The target was an OTU domain-containing protein from Paramecium. Its binding site was a largely helical surface, where hydrophobic side chains were bordered by acidic residues and polar loops.

Target sequence: MIDVKGDGNCLFRCVALALQGTQNTHHDFRLMCANIIQENQTLFKDKIHQGMLKQYDPQKDVFQQYVQQVQNGQIMGGLIELQALSLGLNVEFNVEGIGNKLLDIGLSHNPKKQIELCRIKNDKYKDGHYMFKKIHKIKKKK

The starting design, a 66-residue minibinder: SEEDDEKYRRKVRRIMRPVVKMQRNGDDNPKKKKKLIKKLEKIAKKVSPKMRKFIQNLIKIIKDYQ

Predicted starting complex, target first:
């Protein structure tokens, strides 16, 4: 299991590490993620509510504020972001540590790889922290 | 350059839109994928090494779907 920098970008650093062997392209994965959410509103709009925003302006659209806050780094990233990345990257995420469960997360119809992650939440990481476990090919598909 | 990277991010976003749609729906359109891959390859030549590596990964993802 490989730890990543705990700077609010950990989910995207894990994805960059899994796919490219380095954390330094994490920002590009974040921008890709935000764009996928923006362009696929029918998948994401009903999952997004004002309580998920770091800053709420009641005169602006909640969905657009969420996308902007993902893009600008105010939102660290979680389930919605993993779902969006699964589409763009054609992967399934397998995440340990959300509610003491092992979860499969993905919206791609026929994902080719699985990225295994661990999420921890503690006094140091009160909002959660992702770490990279491994990546492998999927031999059976849905 | 990094300034060129910002310019080309919009183009990559547009190219990836139909890729995401195909992956969401399970569509197989090899001719369309080949065209989109060529567009990404042209952009990869014009961007920084960091952005090129990112784009090359996207190309690999599209090729694996074939």
């Amino acid at each position: 299991m490989i730890d990543v920098k705990g700077d609010g970008n950990c989910l995207f650093r894990c994805v960059a590490l899994a796919l490219q062997g380095t954390q330094n392209t994490h920002h590009d994965f974040r921008l890709m993620c935000a764009n996928i959410i923006q362009e696929n509103q029918t998948l994401f709009k009903d999952k997004i509510h004002q309580g998920m925003l770091k800053q709420y302006d009641p005169q602006k659209d909640v969905f657009q504020q969420y996308v902007q806050q993902v893009q600008n780094g105010q939102i660290m990233g979680g389930l919605i972001e993993l779902q969006a990345l699964s589409l763009g990257l054609n992967v399934e995420f397998n995440v340990e540590g959300i509610g003491n469960k092992l979860l499969d997360i993905g919206l791609s119809h026929n994902p080719k790889k699985q990225i295994e992650l661990c999420r921890i939440k503690n006094d140091k990481y009160k909002d959660g922290h992702y770490m990279f476990k491994k990546i492998h090919k999927i031999k059976k598909k849905k | 350059s990094e300034e060129d990277d910002e310019k080309y991010r919009r183009k990559v976003r547009r190219i990836m839109r139909p890729v995401v749609k195909m992956q969401r729906n399970g569509d197989d359109n090899p001719k369309k994928k080949k065209k989109l891959i060529k567009k990404l390859e042209k952009i990869a030549k014009k961007v920084s090494p960091k952005m090129r590596k990112f784009i090359q990964n996207l190309i690999k993802i599209i090729k694996d779907y074939q």

Nothing was measured experimentally, so all structures and binding effects were computational predictions.

The binder met the site with helices 1 and 3. On helix 1, R9 and R17 formed salt bridges with target D28 and E39, V20 rested against target I36 and L87, and Q23 and R24 supplied hydrogen bonds. On helix 3, F54 lay across target D28, F29 and M32, L58 touched target M32, and I61 met target L89. Each candidate was made from the current lead, initially this starting design, and compared with it.

The first candidate, I61->F, was far inferior by the score. Isoleucine had fitted against target L89, whereas with phenylalanine the binder could not be placed reliably. The ring may have been too bulky for this part of helix 3, though no dependable structure was available to confirm it.

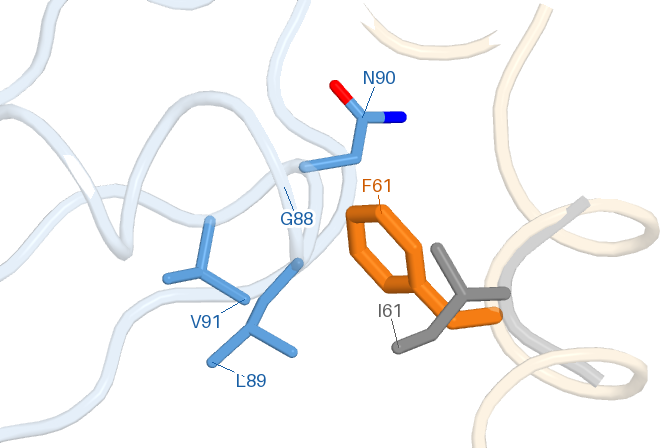
I61->F overlaid on the earlier design's pose, with the old side chain in gray, the new one in orange and target G88, L89, N90 and V91 in blue. In every panel, a dashed line is a polar contact in that particular model; the description keeps to bonds found in a majority of the models.

I61->L was strongly disfavored by the calculation. Leucine still reached target L89, and binder Y65 gained a contact with target N90, so the contacts did not explain the drop. Since the two side chains are equal in size, shape was a possible cause: isoleucine branches next to the backbone, and leucine one carbon farther out.

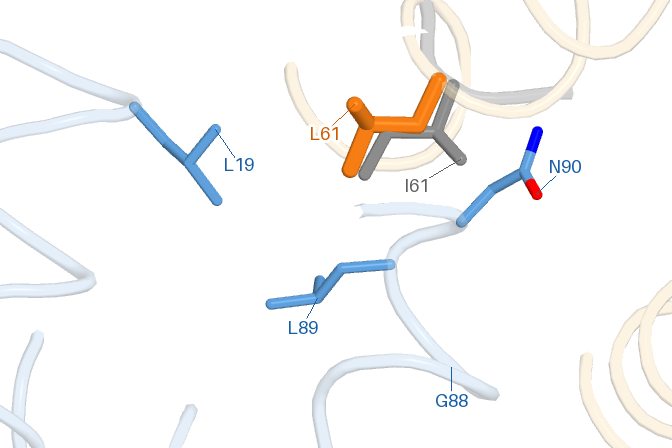
I61->L beside target L19, G88, L89 and N90.

With K50->D, the score stayed about level, and the edit was not kept. The helix 3 lysine had touched target T25 and hydrogen-bonded to the backbone of target N24; aspartate retained only the T25 contact. Elsewhere, binder Q23 and Q66 gained hydrogen bonds to target G88 and N110, while binder K53 lost its bond to the target Q20 backbone. These gains and losses may have cancelled out.

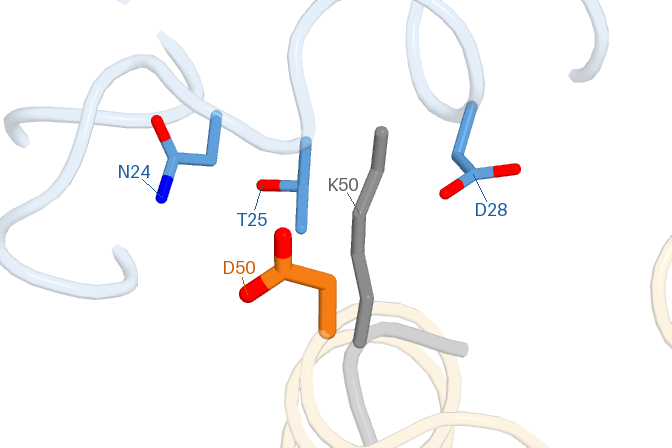
K50->D with target N24, T25 and D28.

The calculation heavily disfavored D64->A. This aspartate, late in helix 3, had only grazed target K112 and K113, yet its replacement left the binding mode uncertain. A negative charge can attract nearby lysines without close packing, which could explain why so marginal a contact mattered.

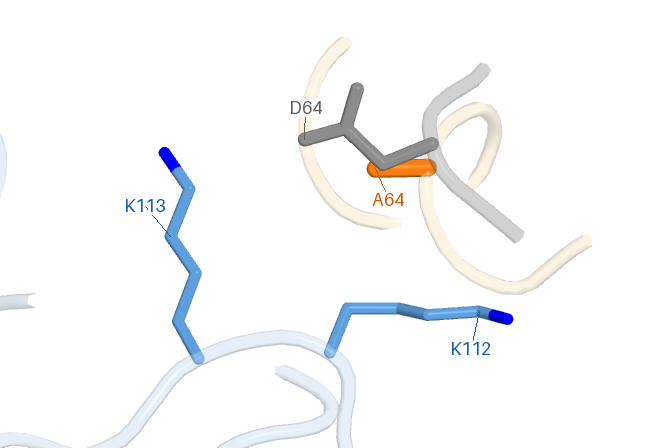
D64->A near target K112 and K113.

Next came K50->D/I61->V, which scored much like the current lead and did not replace it. Aspartate touched target T25 and this time hydrogen-bonded to target N24, while valine preserved the contact with target L89. Valine shares isoleucine's branching at the beta carbon, so its acceptance here suggested that shape mattered more at binder position 61 than filling extra space.

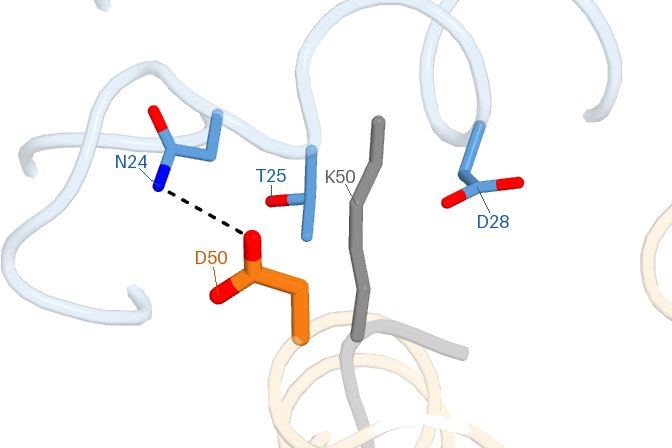
The K50->D edit of K50->D/I61->V, with target N24, T25 and D28.

Q23->R, on helix 1, proved far inferior by the score. Glutamine had hydrogen-bonded to the backbone of target L87 and leaned on target N90, while its own backbone bonded to that of target H109. With arginine, no trustworthy arrangement of the complex emerged. The longer, charged side chain probably could not reproduce that close polar fit.

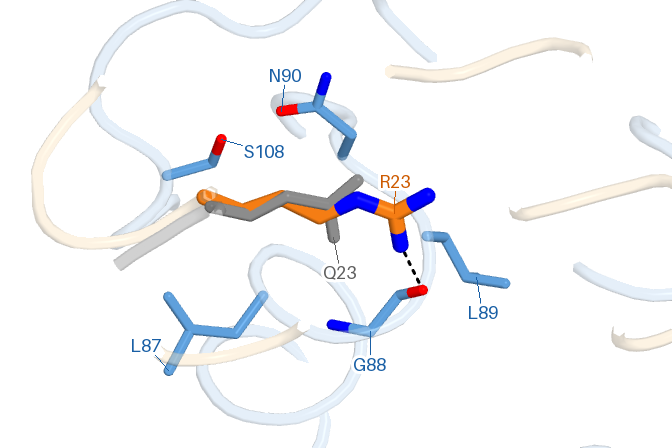
Q23->R among target L87, G88, L89, N90 and S108.

At the same position, Q23->K was sharply disfavored by the calculation. Glutamine's links to target L87, N90 and H109 again gave way to an uncertain placement. Lysine is slimmer than arginine, but both exchange a neutral amide for a longer, positive side chain, so the two results pointed to a preference for glutamine's reach or neutrality.

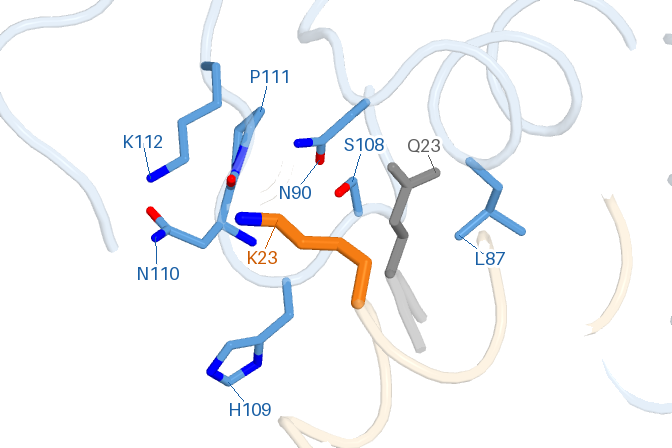
Q23->K superimposed on the earlier design's pose, with target L87, N90 and S108 through K112.

Y65->M made little difference to the score and was not carried forward. The tyrosine, in the binder's tail after helix 3, had brushed target N90, N110 and K112, and methionine brushed only N90. Binder Q23 gained hydrogen bonds to target N90, and binder Q66 settled against target K112, but these additions brought no clear predicted benefit.

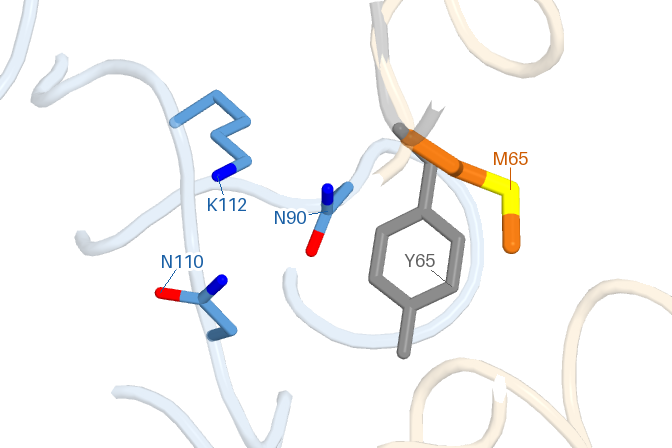
Y65->M near target N90, N110 and K112.

By the score, R9->K was much inferior to the current lead. Both versions of this helix 1 residue formed a salt bridge with target D28, leaving no obvious explanation in the contacts. Arginine's longer reach and flat guanidinium group might have offered better geometry; positive charge alone was apparently not enough.

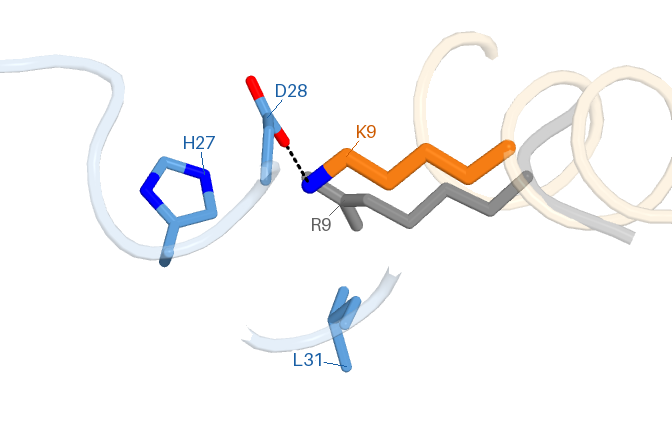
R9->K beside target H27, D28 and L31.

K53->M/N57->V was favored by the calculation and became the current lead. Both original helix 3 residues had lain against target Q20. Methionine kept the hydrogen bond between its own backbone and Q20 but gave up lysine's side-chain contacts. Valine touched target L19 and F29 as well as Q20, and binder Q23 gained a hydrogen bond to the target G88 backbone. Replacing a polar amide with a nonpolar group beside a leucine and a phenylalanine was a plausible source of the gain. However, neither edit was tried alone, so the credit belonged to the pair.

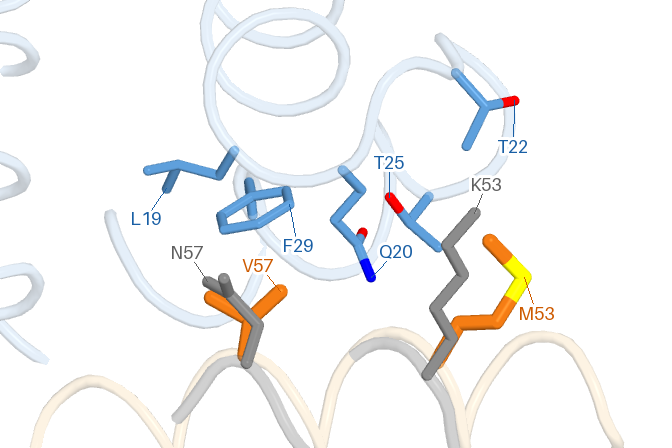
K53->M/N57->V with target L19, Q20, T22, T25 and F29.

On that background, R13->F was superior by the score and joined M53 and V57 in the current lead. Arginine at this helix 1 position had rested on target N35 without forming a salt bridge. Phenylalanine kept that contact and also covered target L31 and M32. The ring probably helped by burying nonpolar surface on the target helix, extending the patch where binder F54 and L58 already met target M32.

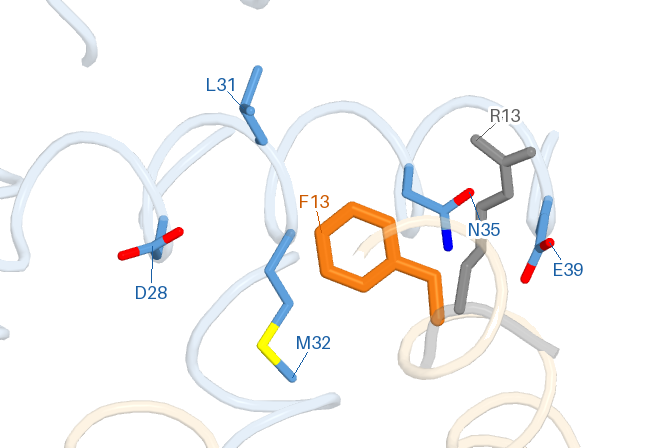
R13->F alongside target D28, L31, M32, N35 and E39.

The calculation strongly disfavored F54->N/I61->P. Phenylalanine had spanned target D28, F29 and M32, and isoleucine had met target L89, but the edited binder had no reliable position on the target. Asparagine removed a broad hydrophobic face, while proline, which lacks a backbone amide hydrogen, could have distorted helix 3. Either edit or both might have been responsible.

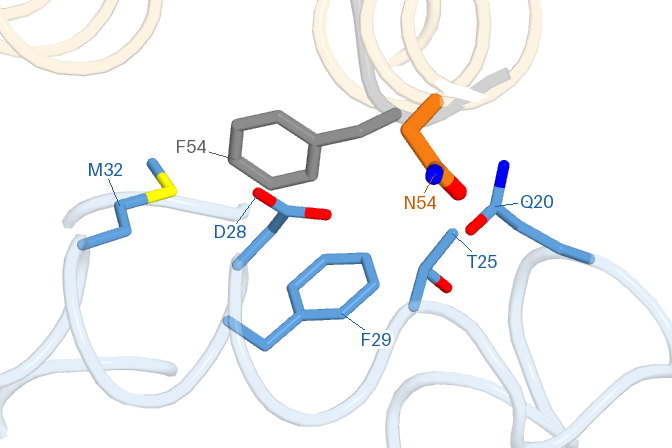
The F54->N edit of F54->N/I61->P, overlaid on the earlier design's pose with target Q20, T25, D28, F29 and M32.

F13->V came out inferior by the score, so phenylalanine stayed. Valine touched target N35 but no longer reached L31 or M32, and binder K50 lost a contact with target N24. This supported the idea that binder position 13 needed enough nonpolar bulk to span the patch. Valine's lower preference for helices may also have contributed.

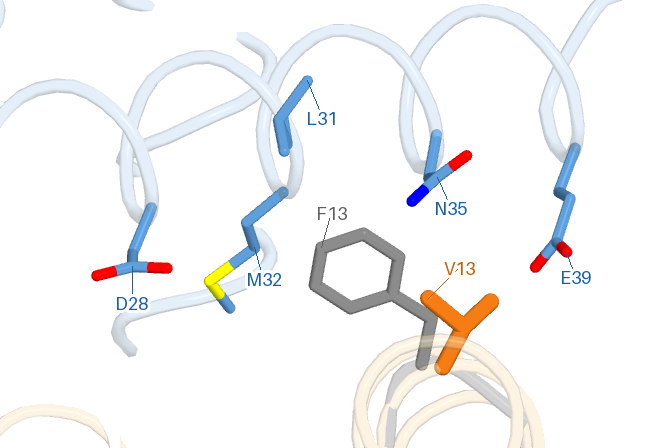
F13->V with target D28, L31, M32, N35 and E39.

M16->F/K60->E was neither clearly favored nor disfavored, and the current lead stood. On helix 1, methionine had only skimmed target M32 and G88, whereas phenylalanine sat against both. On helix 3, glutamate removed a positive charge from beside target K113 but formed no lasting contact of its own. Closer packing and relief of charge repulsion might both have been expected to help, yet together they gave no evident advantage.

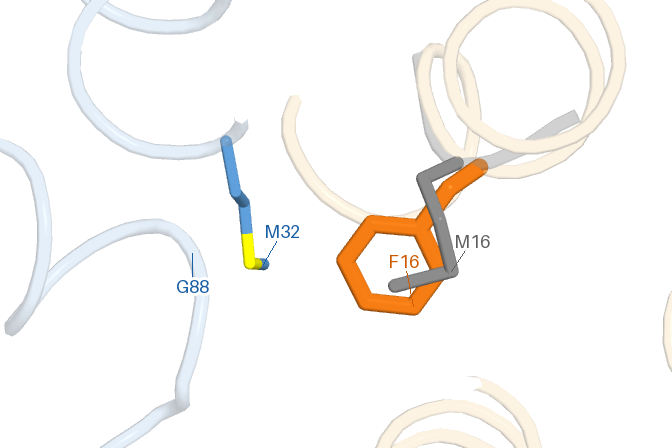
The M16->F edit of M16->F/K60->E, with target M32 and G88.

Taken alone, M16->F also left the score essentially unchanged and was not retained. The ring again made fuller contact with target M32 and G88 than methionine had. It therefore seemed unlikely that K60->E had masked a gain in the previous candidate; more probably, both edits were close to neutral.

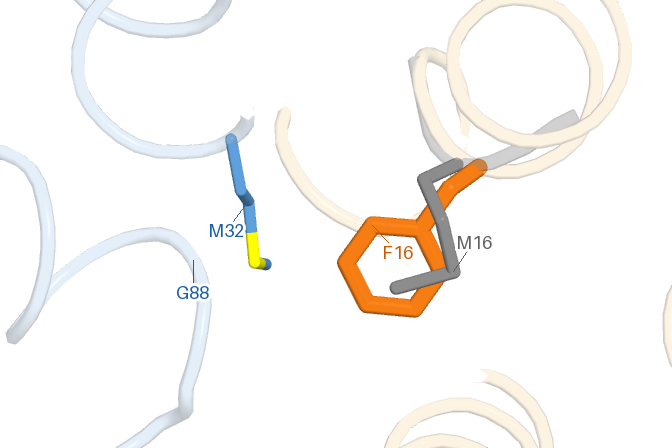
M16->F beside target M32 and G88.

The candidate M16->F/I61->V roughly tied with the current lead, which stayed in place. Phenylalanine once more lay against target M32 and G88, and valine took over isoleucine's contact with target L89. Valine had now been tolerated alongside different edits, each neutral on its own, strengthening the inference that binder position 61 suited a compact, beta-branched side chain.

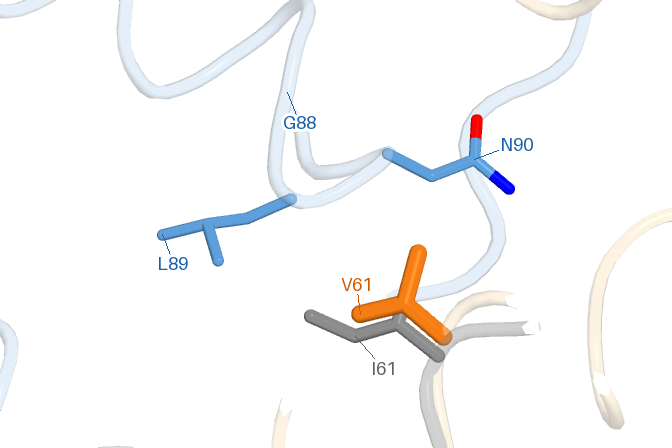
The I61->V edit of M16->F/I61->V, with target G88, L89 and N90.

For F13->Y/Q66->I, the calculation showed no real preference, and neither edit was adopted. Tyrosine preserved the ring's contacts with target L31, M32 and N35 and added hydrogen bonds to the L31 and M32 backbone. In the binder's tail, isoleucine lost glutamine's faint contacts with target N110 and K112, while neighboring Y65 hydrogen-bonded to target N90 and lay against N90 and K112. Binder Q23 lost its bond to target G88, and binder K50 its contact with target N24. The result was consistent with either aromatic ring serving at position 13, although opposing effects of the two edits could not be excluded.

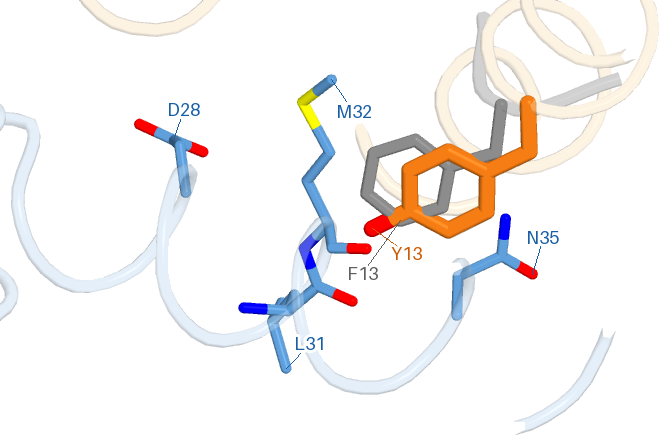
The F13->Y edit of F13->Y/Q66->I, with target D28, L31, M32 and N35.

K21->R scored on a par with the current lead and was not taken up. Neither lysine nor arginine at this helix 1 position made a persistent contact with the target, so a swap that preserved the charge presumably had little to alter.

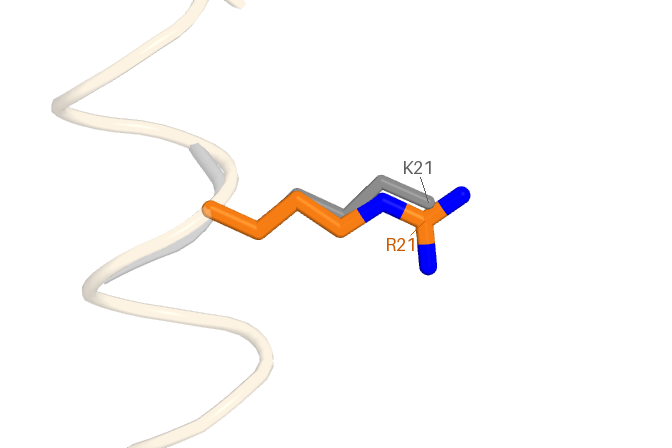
K21->R, with no target residue near enough to be drawn.

The best design overall carried R13->F/K53->M/N57->V. It was superior to the starting design by the score, and its interface was predicted with confidence.

Final sequence: SEEDDEKYRRKVFRIMRPVVKMQRNGDDNPKKKKKLIKKLEKIAKKVSPKMRMFIQVLIKIIKDYQ

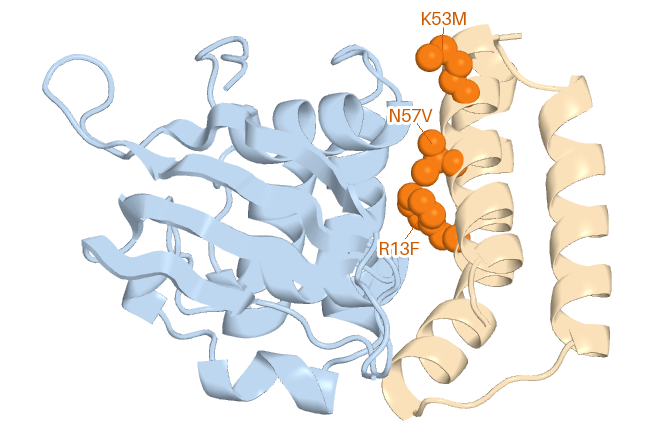
The whole final complex, with the target in pale blue, the binder in pale orange and the side chains from R13->F/K53->M/N57->V as orange spheres.

Against this target, the predictions favored broad hydrophobic coverage framed by specific polar contacts. Binder position 13 did best with an aromatic ring across target L31, M32 and N35. On helix 3, M53 and V57 were favored as a pair, with the valine reaching target L19 and F29. Position 61 suited isoleucine or valine against target L89. Binder V20, F54 and L58 completed the modelled hydrophobic face, though none was edited in isolation.

Around that face, the predictions favored arginine at binder position 9 opposite target D28, glutamine at 23 beside the backbone of target L87 and G88, and aspartate at 64 near target K112 and K113. Binder R17 and R24 also made polar contacts but were never varied, and the edits tried at 16, 21, 50, 60, 65 and 66 offered no clear gain. The changes the predictions argued against were lysine at 9, valine at 13, a long positive side chain at 23, leucine or phenylalanine at 61, alanine at 64, and asparagine at 54 combined with proline at 61.